# Substitutions in a nanobody directed at a Tse2 toxin domain-containing protein

The target is a bacterial Tse2 ADP-ribosyltransferase toxin domain-containing protein, and the sequence used here may represent a single domain of it.

Target sequence: MRARISHELALLRRHFGDVEHAEANGEDWFRIPRYVLPDGWRMGDKAVSELPVCFLVKGNYPGDAPYGFLTPAGLNFKGAAPNNTGAPPSTPPFSGEWLHFSWSVENWSATADVGKGSNLLAWVRSFIVRLQEGA

The binder is a 121-residue nanobody (VHH), numbered sequentially rather than by an antibody scheme.

Starting design: EVQLVESGGRLVRTGGSLRLSCAASGDTNSTFAYGWFRQAPGKEREVVAEIIALSGRTWHADFVKGRFTISRDNAKNTVYLQMNSLKPEDTAVYYCAALGIRSGADEYDHWGQGTQVTVSS

Folding the sequences together gives this model.
């Protein structure tokens, strides 16, 4: 595991608890087991307040931002399928069926000091911005 | 934007207890996390504890673990720092801070004005 990824995994665990990590083909996958959601999200007809979220970090990180994140398949906002979602472009090494949110951040600018530039904590925080939009 | 006002700092004796409060107002939906920081004279500001706004998950620095507890009352939008077993080394100005959901870095971007805690021997 690259030193930067190891450092940022610890940073994610500080804020999100038991974050899982898996290496595959020189890339890093992360799974946050309990990502807390804004109001309005459902699995089927049942309101949900939290669920697992995962994402892929490619080998050119931190030069490039990550792209997209995954939730369990069937996640809907008040019965509506969320916009800009689809099948995962890559299969995560975590069990279950997944839904891909096409999501990106602007102004990605990483620095050698992890805490002073763009990093995976800022990336994961940004998911709340998308999820507050609803469908 | 979010506004933060600390209160509760005072003089206490070694071994004593104190609870600090941080009232949050304004656009609190844009806040990812709240933190308590402290700065003693001649020292750099350091993080004491953090709480994630939506999940309530907490983190505490090792030097306060078992003695200090961060908490939040969601209904009042108020963040607390319960400080037990106080030592003279805990003497500092304590700051409440907020980290926005849109921040591009991990630097807390909103700060209160601070409250003085003094622990006497």
């Amino acid at each position: 595991m690259r030193a930067r990824i190891s450092h940022e995994l610890a940073l994610l665990r500080r804020h999100f608890g038991d974050v899982e990590h898996a290496e595959a083909n020189g890339e890093d996958w992360f799974r946050i087991p309990r990502y807390v959601l804004p109001d309005g999200w459902r699995m089927g007809d049942k309101a949900v307040s939290e669920l697992p979220v995962c994402f892929l970090v490619k080998g050119n990180y931190p030069g490039d931002a990550p792209y997209g994140f995954l939730t369990p398949a069937g996640l809907n906002f008040k019965g509506a399928a969320p916009n800009n979602t689809g099948a995962p472009p890559s299969t995560p090494p975590f069990s279950g069926e997944w839904l891909h949110f096409s999501w990106s951040v602007e102004n990605w600018s990483a620095t050698a000091d992890v805490g002073k530039g763009s990093n995976l904590l800022a990336w994961v925080r940004s998911f709340i911005v998308r999820l507050q939009e609803g469908a | 934007e979010v506004q933060l006002v600390e209160s509760g700092g005072r003089l206490v004796r070694t071994g004593g207890s104190l609870r600090l409060s941080c009232a949050a107002s304004g656009d609190t939906n844009s806040t990812f996390a709240y933190g308590w920081f402290r700065q003693a004279p001649g020292k750099e500001r350091e993080v004491v504890a953090e709480i994630i706004a939506l999940s309530g998950r907490t983190w505490h620095a090792d030097f306060v673990k078992g003695r200090f507890t961060i908490s939040r009352d969601n209904a009042k939008n108020t963040v607390y720092l319960q400080m037990n077993s106080l030592k003279p080394e805990d003497t500092a100005v304590y700051y409440c801070a907020a980290l926005g959901i849109r921040s591009g870095a991990d630097e807390y971007d909103h700060w209160g004005q601070g409250t003085q805690v003094t622990v006497s021997s």

The site comprises helical target residues around R14, H15 and F16 and from L121 to Q132, together with loop residues including V36 and G115 to N119. In the starting design, CDR1 reaches target F16, R125 and Q132, CDR2 faces R14 to F16 and V36, and CDR3 contacts residues between G115 and V129.

All structures and binding effects are computed estimates that only experiment could confirm. Each candidate derives from the current lead, which is initially the starting design.

1. Predicted engagement of the target by the F32->D variant wanes sharply. In the starting design, the ring of CDR1 residue F32 rests against target F16 and R125, whereas the variant cannot be placed reliably on the target. Although aspartate could in principle pair with arginine, the result suggests that this position needs a large nonpolar surface. The starting design remains the lead.

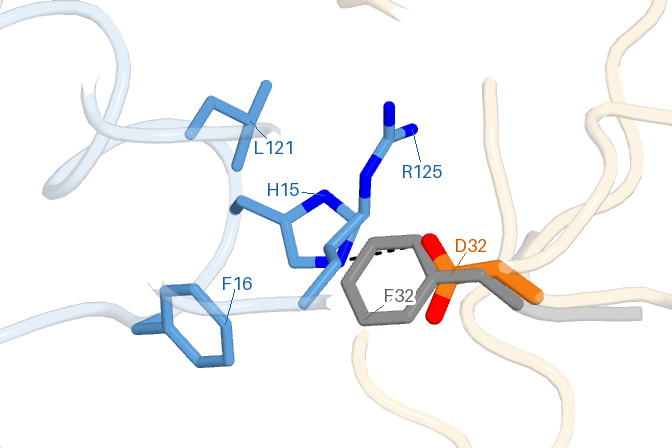
Binder substitution F32->D beside target H15, F16, L121 and R125, with the old side chain in gray, the new one in orange and target residues in blue. The close-ups each come from a single predicted structure, whose polar contacts are dashed; the discussion ignores those that don't recur across predictions.

2. In the variant combining L54->N, W59->E and R102->F, the modelled interaction with the target is greatly weakened. In the lead, L54 and W59 of CDR2 lie against target V36 and R14 respectively, and R102 of CDR3 meets target V129. No dependable binding geometry emerges for the variant. Loss of hydrophobic surface in CDR2 is a plausible cause, but the individual effects cannot be separated, and none of the substitutions is kept.

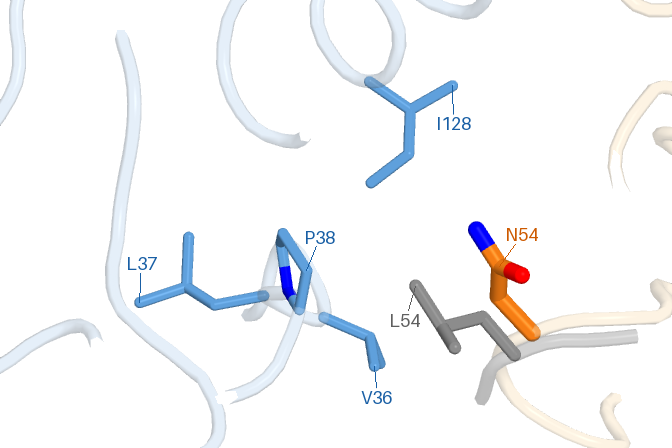
Binder substitution L54->N near target V36, L37, P38 and I128.

3. Relative to the current lead, T31->N, L99->N and R102->F together greatly weaken the predicted association. Beforehand, T31 in CDR1 has no persistent target contact, while L99 and R102 in CDR3 sit against target R125 and V129 respectively. The variant's placement is too uncertain to assign contacts, and it is dropped. R102->F also occurs in candidate 2, but neither candidate isolates its effect.

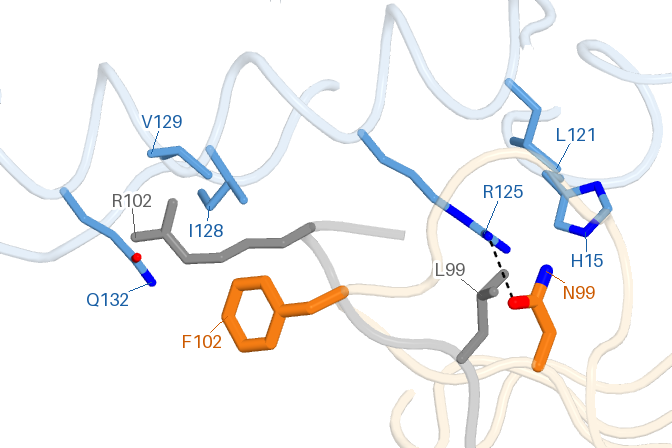
Binder substitutions L99->N and R102->F near target H15, R125, I128 and V129.

4. The next candidate carries I52->V in CDR2 and is predicted to bind more strongly than the current lead. Valine keeps the contact that isoleucine makes with target H15, and binder F32 gains packing against target H15, L121 and I128. Shortening the side chain by one carbon may let the aromatic ring settle further into the site. I52->V is carried forward.

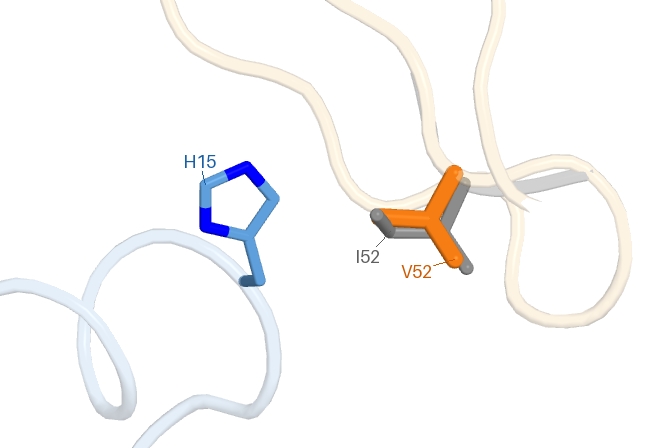
Binder substitution I52->V beside target H15.

5. Computed engagement of the target by the variant with S103->G, A105->S and D106->N, all in CDR3, intensifies. Position 103 gives up its backbone hydrogen bond to target R125 and only grazes A122 and R125. Position 105 keeps its own backbone bond to R125 and its contact with target G117, but leaves K116. D106 had a salt bridge to target R125 and hydrogen bonds to G115 and N119, whereas N106 lies against target L121.

Meanwhile, the backbones of binder R102 and G104 gain hydrogen bonds to target R125 and S118 respectively. A rearranged loop may therefore outweigh the lost salt bridge, although no single substitution can be credited. All three enter the lead.

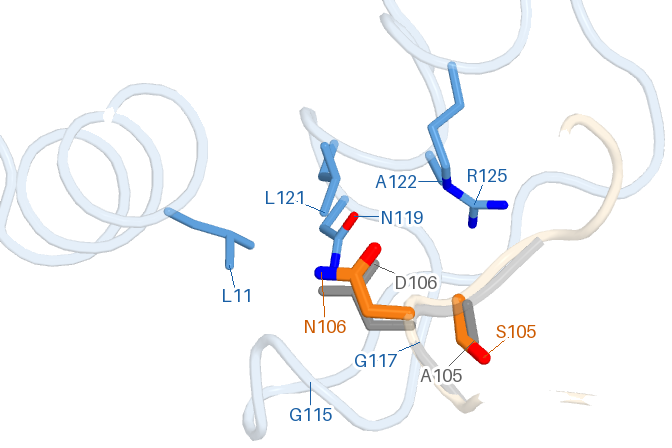
Binder substitutions D106->N and A105->S near target G115, G117, N119, L121 and R125.

6. In the S55->D variant, the predicted interaction with the target is greatly weakened. Serine at this CDR2 position sits against target V36, which aspartate scarcely reaches. Hydrogen bonds gained elsewhere, from binder E50 and R57 to target H15 and from binder N106 to the backbone of target A122, do not compensate. The likely cost is placing a carboxylate, which prefers water, beside a nonpolar side chain. S55 is retained.

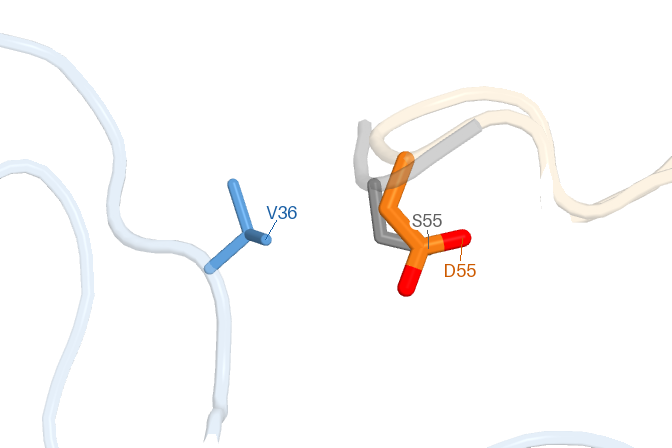
Binder substitution S55->D beside target V36.

7. Relative to the current lead, G104->L leaves the modelled association essentially unaltered. This CDR3 position keeps its backbone hydrogen bonding to target S118, and leucine adds packing against target V105, N107 and W108. Binder N106 also gains a hydrogen bond to target R125. There appears to be room for a large side chain, but the added contacts bring no clear benefit, and the lead is unchanged.

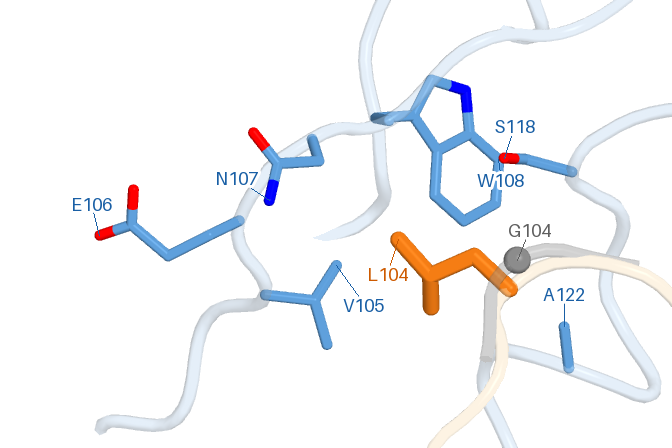
Binder substitution G104->L near target V105, N107, W108 and S118.

8. With G104->K at the same position, the binder is expected to bind more strongly than the current lead. Lysine preserves the main-chain pairing with target S118 and adds a hydrogen bond to the backbone of target E106. Binder N106 gains packing and a main-chain hydrogen bond with target G115, while binder R102 loses its backbone bond to target R125. Since leucine gives no advantage, the gain plausibly reflects lysine's long reach and polar tip more than its bulk. G104->K joins the lead.

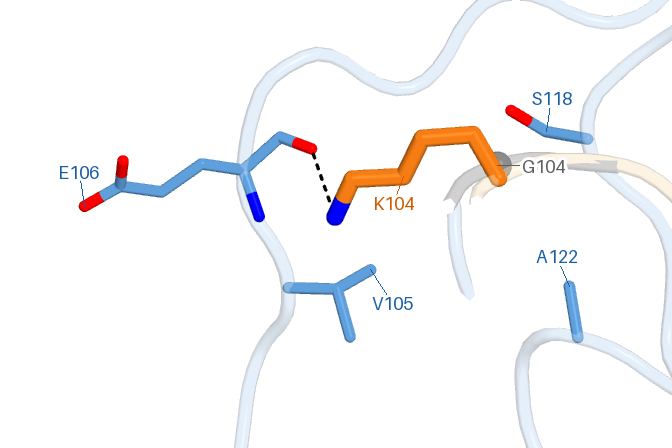
Binder substitution G104->K near target V105, E106, S118 and A122.

9. Predicted engagement by the variant with L99->D, G100->N and N106->H in CDR3 wanes. D99 replaces leucine's packing against target R125 with a salt bridge, and position 100 keeps its backbone hydrogen bond to that arginine. H106 rests against target L121, giving up asparagine's hydrogen bonds to G115 and N119. The new charge pair may not repay the lost packing and loop contacts, though the separate contributions are unresolved. The candidate is set aside.

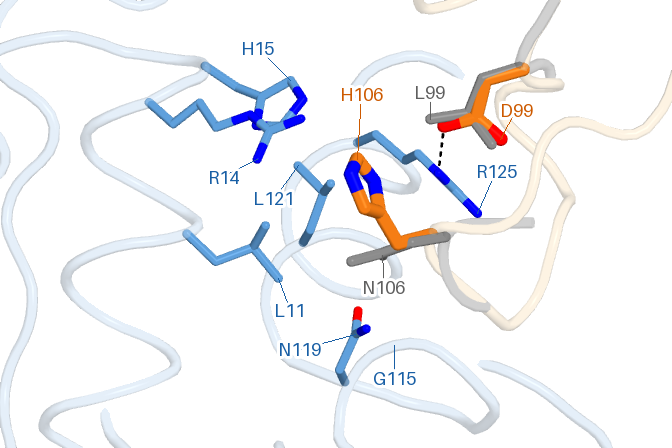
Binder substitutions N106->H and L99->D near target G115, N119, L121 and R125.

10. In the variant combining R57->T, G100->E and G103->I, the computed interaction is greatly weakened. R57 in CDR2 hydrogen bonds to the backbone of target R13 and R14 and lies across H15, F16 and G17, whereas the shorter threonine keeps only H15. In CDR3, E100 loses the backbone bond to target R125, while I103 retains the one that G103 makes in the current lead.

Binder N29, L54 and I101 also lose their respective contacts with target Q132, V36 and V129. This suggests a broad loosening that cannot be assigned to one substitution, and the lead stands.

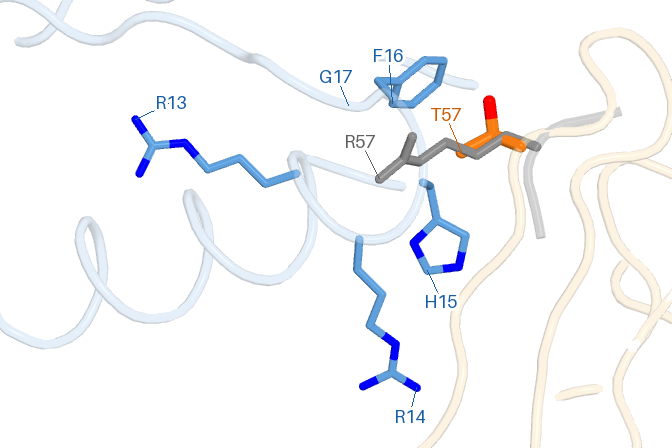
Binder substitution R57->T beside target R13 to G17.

11. Relative to the current lead, I101->P greatly weakens the predicted association. Isoleucine at this CDR3 position covers target I128 and V129, but proline reaches only V129. Binder N29 and R57 lose hydrogen bonds to target Q132 and R14 respectively, and binder F32 separates from target I128. Proline offers less nonpolar reach and restricts the backbone, either of which could explain the wider disruption. I101 is retained.

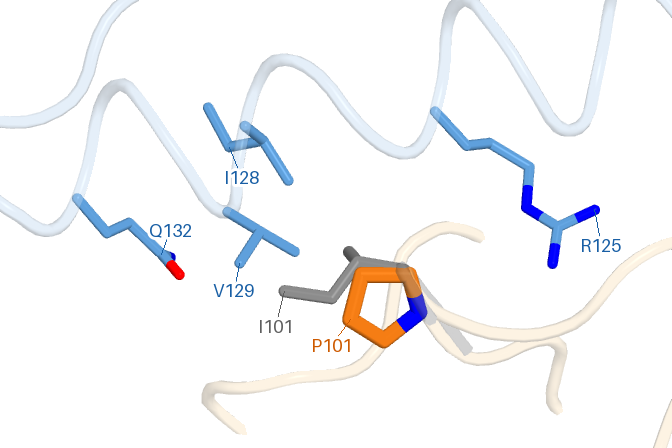
Binder substitution I101->P near target R125, I128, V129 and Q132.

12. The next candidate carries S55->L, R57->Y and G100->D and is predicted to bind far more weakly than the current lead. In the lead, S55 touches target V36, R57 spans target R13 to G17, and the G100 backbone bonds to target R125. The variant has no trustworthy bound arrangement and is discarded. Like candidate 10, it removes R57 and puts an acid at position 100, so either change may be harmful, and a role for L55 is not excluded.

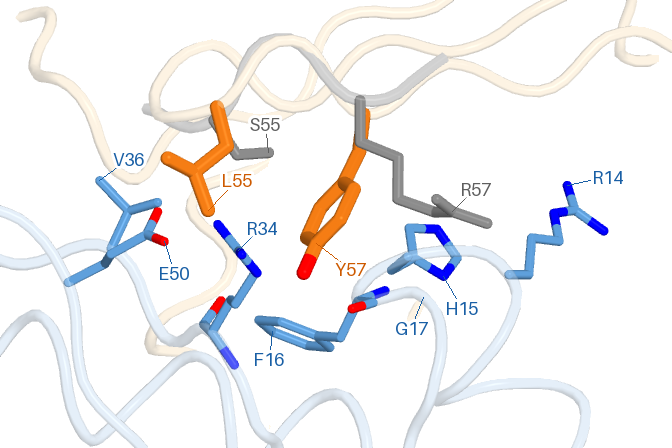
Binder substitutions R57->Y and S55->L, laid onto the lead's pose, near target R14 to G17 and V36.

13. Modelled engagement of the target by the V52->K variant wanes. Lysine still contacts target H15 and adds a hydrogen bond to it, but binder F32 loses its packing against H15, and binder R57 loses its packing against H15 and G17. Together with the preference for valine over isoleucine, this suggests a confined space in which a longer side chain displaces its neighbours. V52 stays.

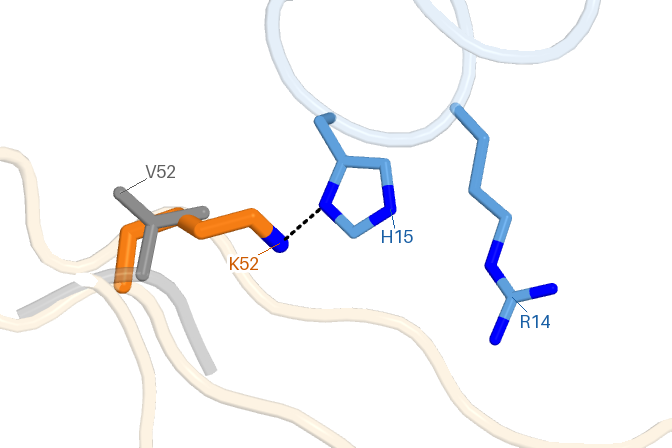
Binder substitution V52->K beside target R14 and H15.

14. In the S55->F variant, the predicted interaction is preserved at about the same strength. Phenylalanine keeps serine's contact with target V36 and extends to F16 and Y35. This tolerance of a large ring supports the inference that aspartate's penalty here arises from charge rather than size. The extra packing gives no clear advantage, so the lead keeps serine.

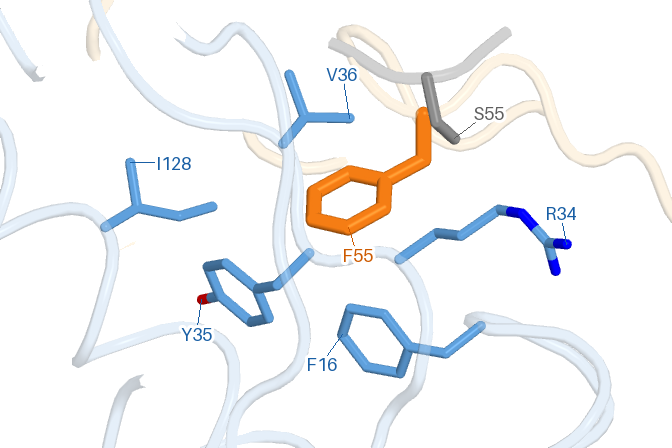
Binder substitution S55->F near target F16, Y35 and V36.

15. Relative to the current lead, E107->R does not appreciably alter the computed association. Glutamate at this CDR3 position lies against target K116, whereas arginine only brushes target G115. Tolerance of a charge reversal suggests that the position is peripheral to the interface. The substitution is not adopted.

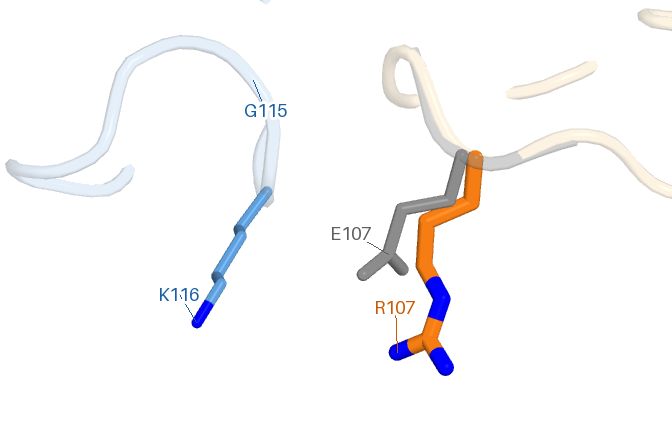
Binder substitution E107->R near target G115 and K116.

The best design overall is candidate 8, which carries I52->V, S103->G, G104->K, A105->S and D106->N. It is predicted to bind far more strongly than the starting design, and its interface is modelled with confidence.

Final design: EVQLVESGGRLVRTGGSLRLSCAASGDTNSTFAYGWFRQAPGKEREVVAEIVALSGRTWHADFVKGRFTISRDNAKNTVYLQMNSLKPEDTAVYYCAALGIRGKSNEYDHWGQGTQVTVSS

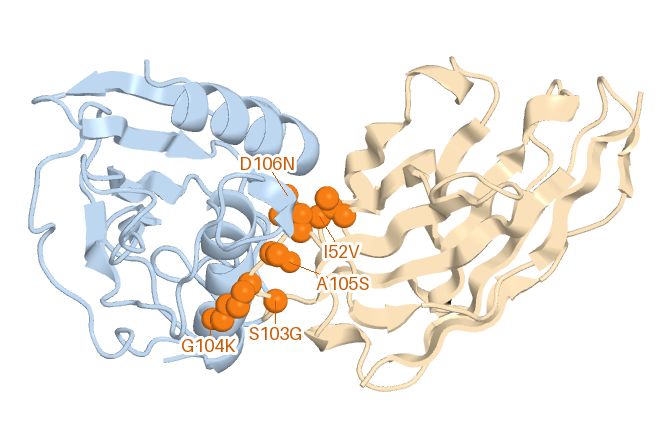
The whole final complex, with the target in pale blue, the binder in pale orange and side chains that differ from the start as orange spheres.

The predictions favor a binder that covers the target's helical surface with nonpolar side chains. These include an aromatic at position 32 against target H15, F16, L121, R125 and I128, a compact valine at 52 beside H15, and isoleucine at 101 over I128 and V129. They also support keeping binder R57 along target R13 to G17, as well as binder L54, W59 and L99, although these are changed only in combinations.

In CDR3, the favored design offers backbone hydrogen bonds to target R125 from the small residues G100, G103 and S105. It engages the target's loops through polar residues, with K104 bonding to target E106 and S118, and N106 to target G115 and N119. Binder position 55 tolerates an aromatic ring, and 107 a reversed charge.

The predictions disfavor aspartate at binder positions 32 and 55, lysine at 52, proline at 101 and, less certainly, acidic residues at 99 and 100. Added contacts alone do not ensure stronger predicted binding, particularly when they disturb the packing around target H15.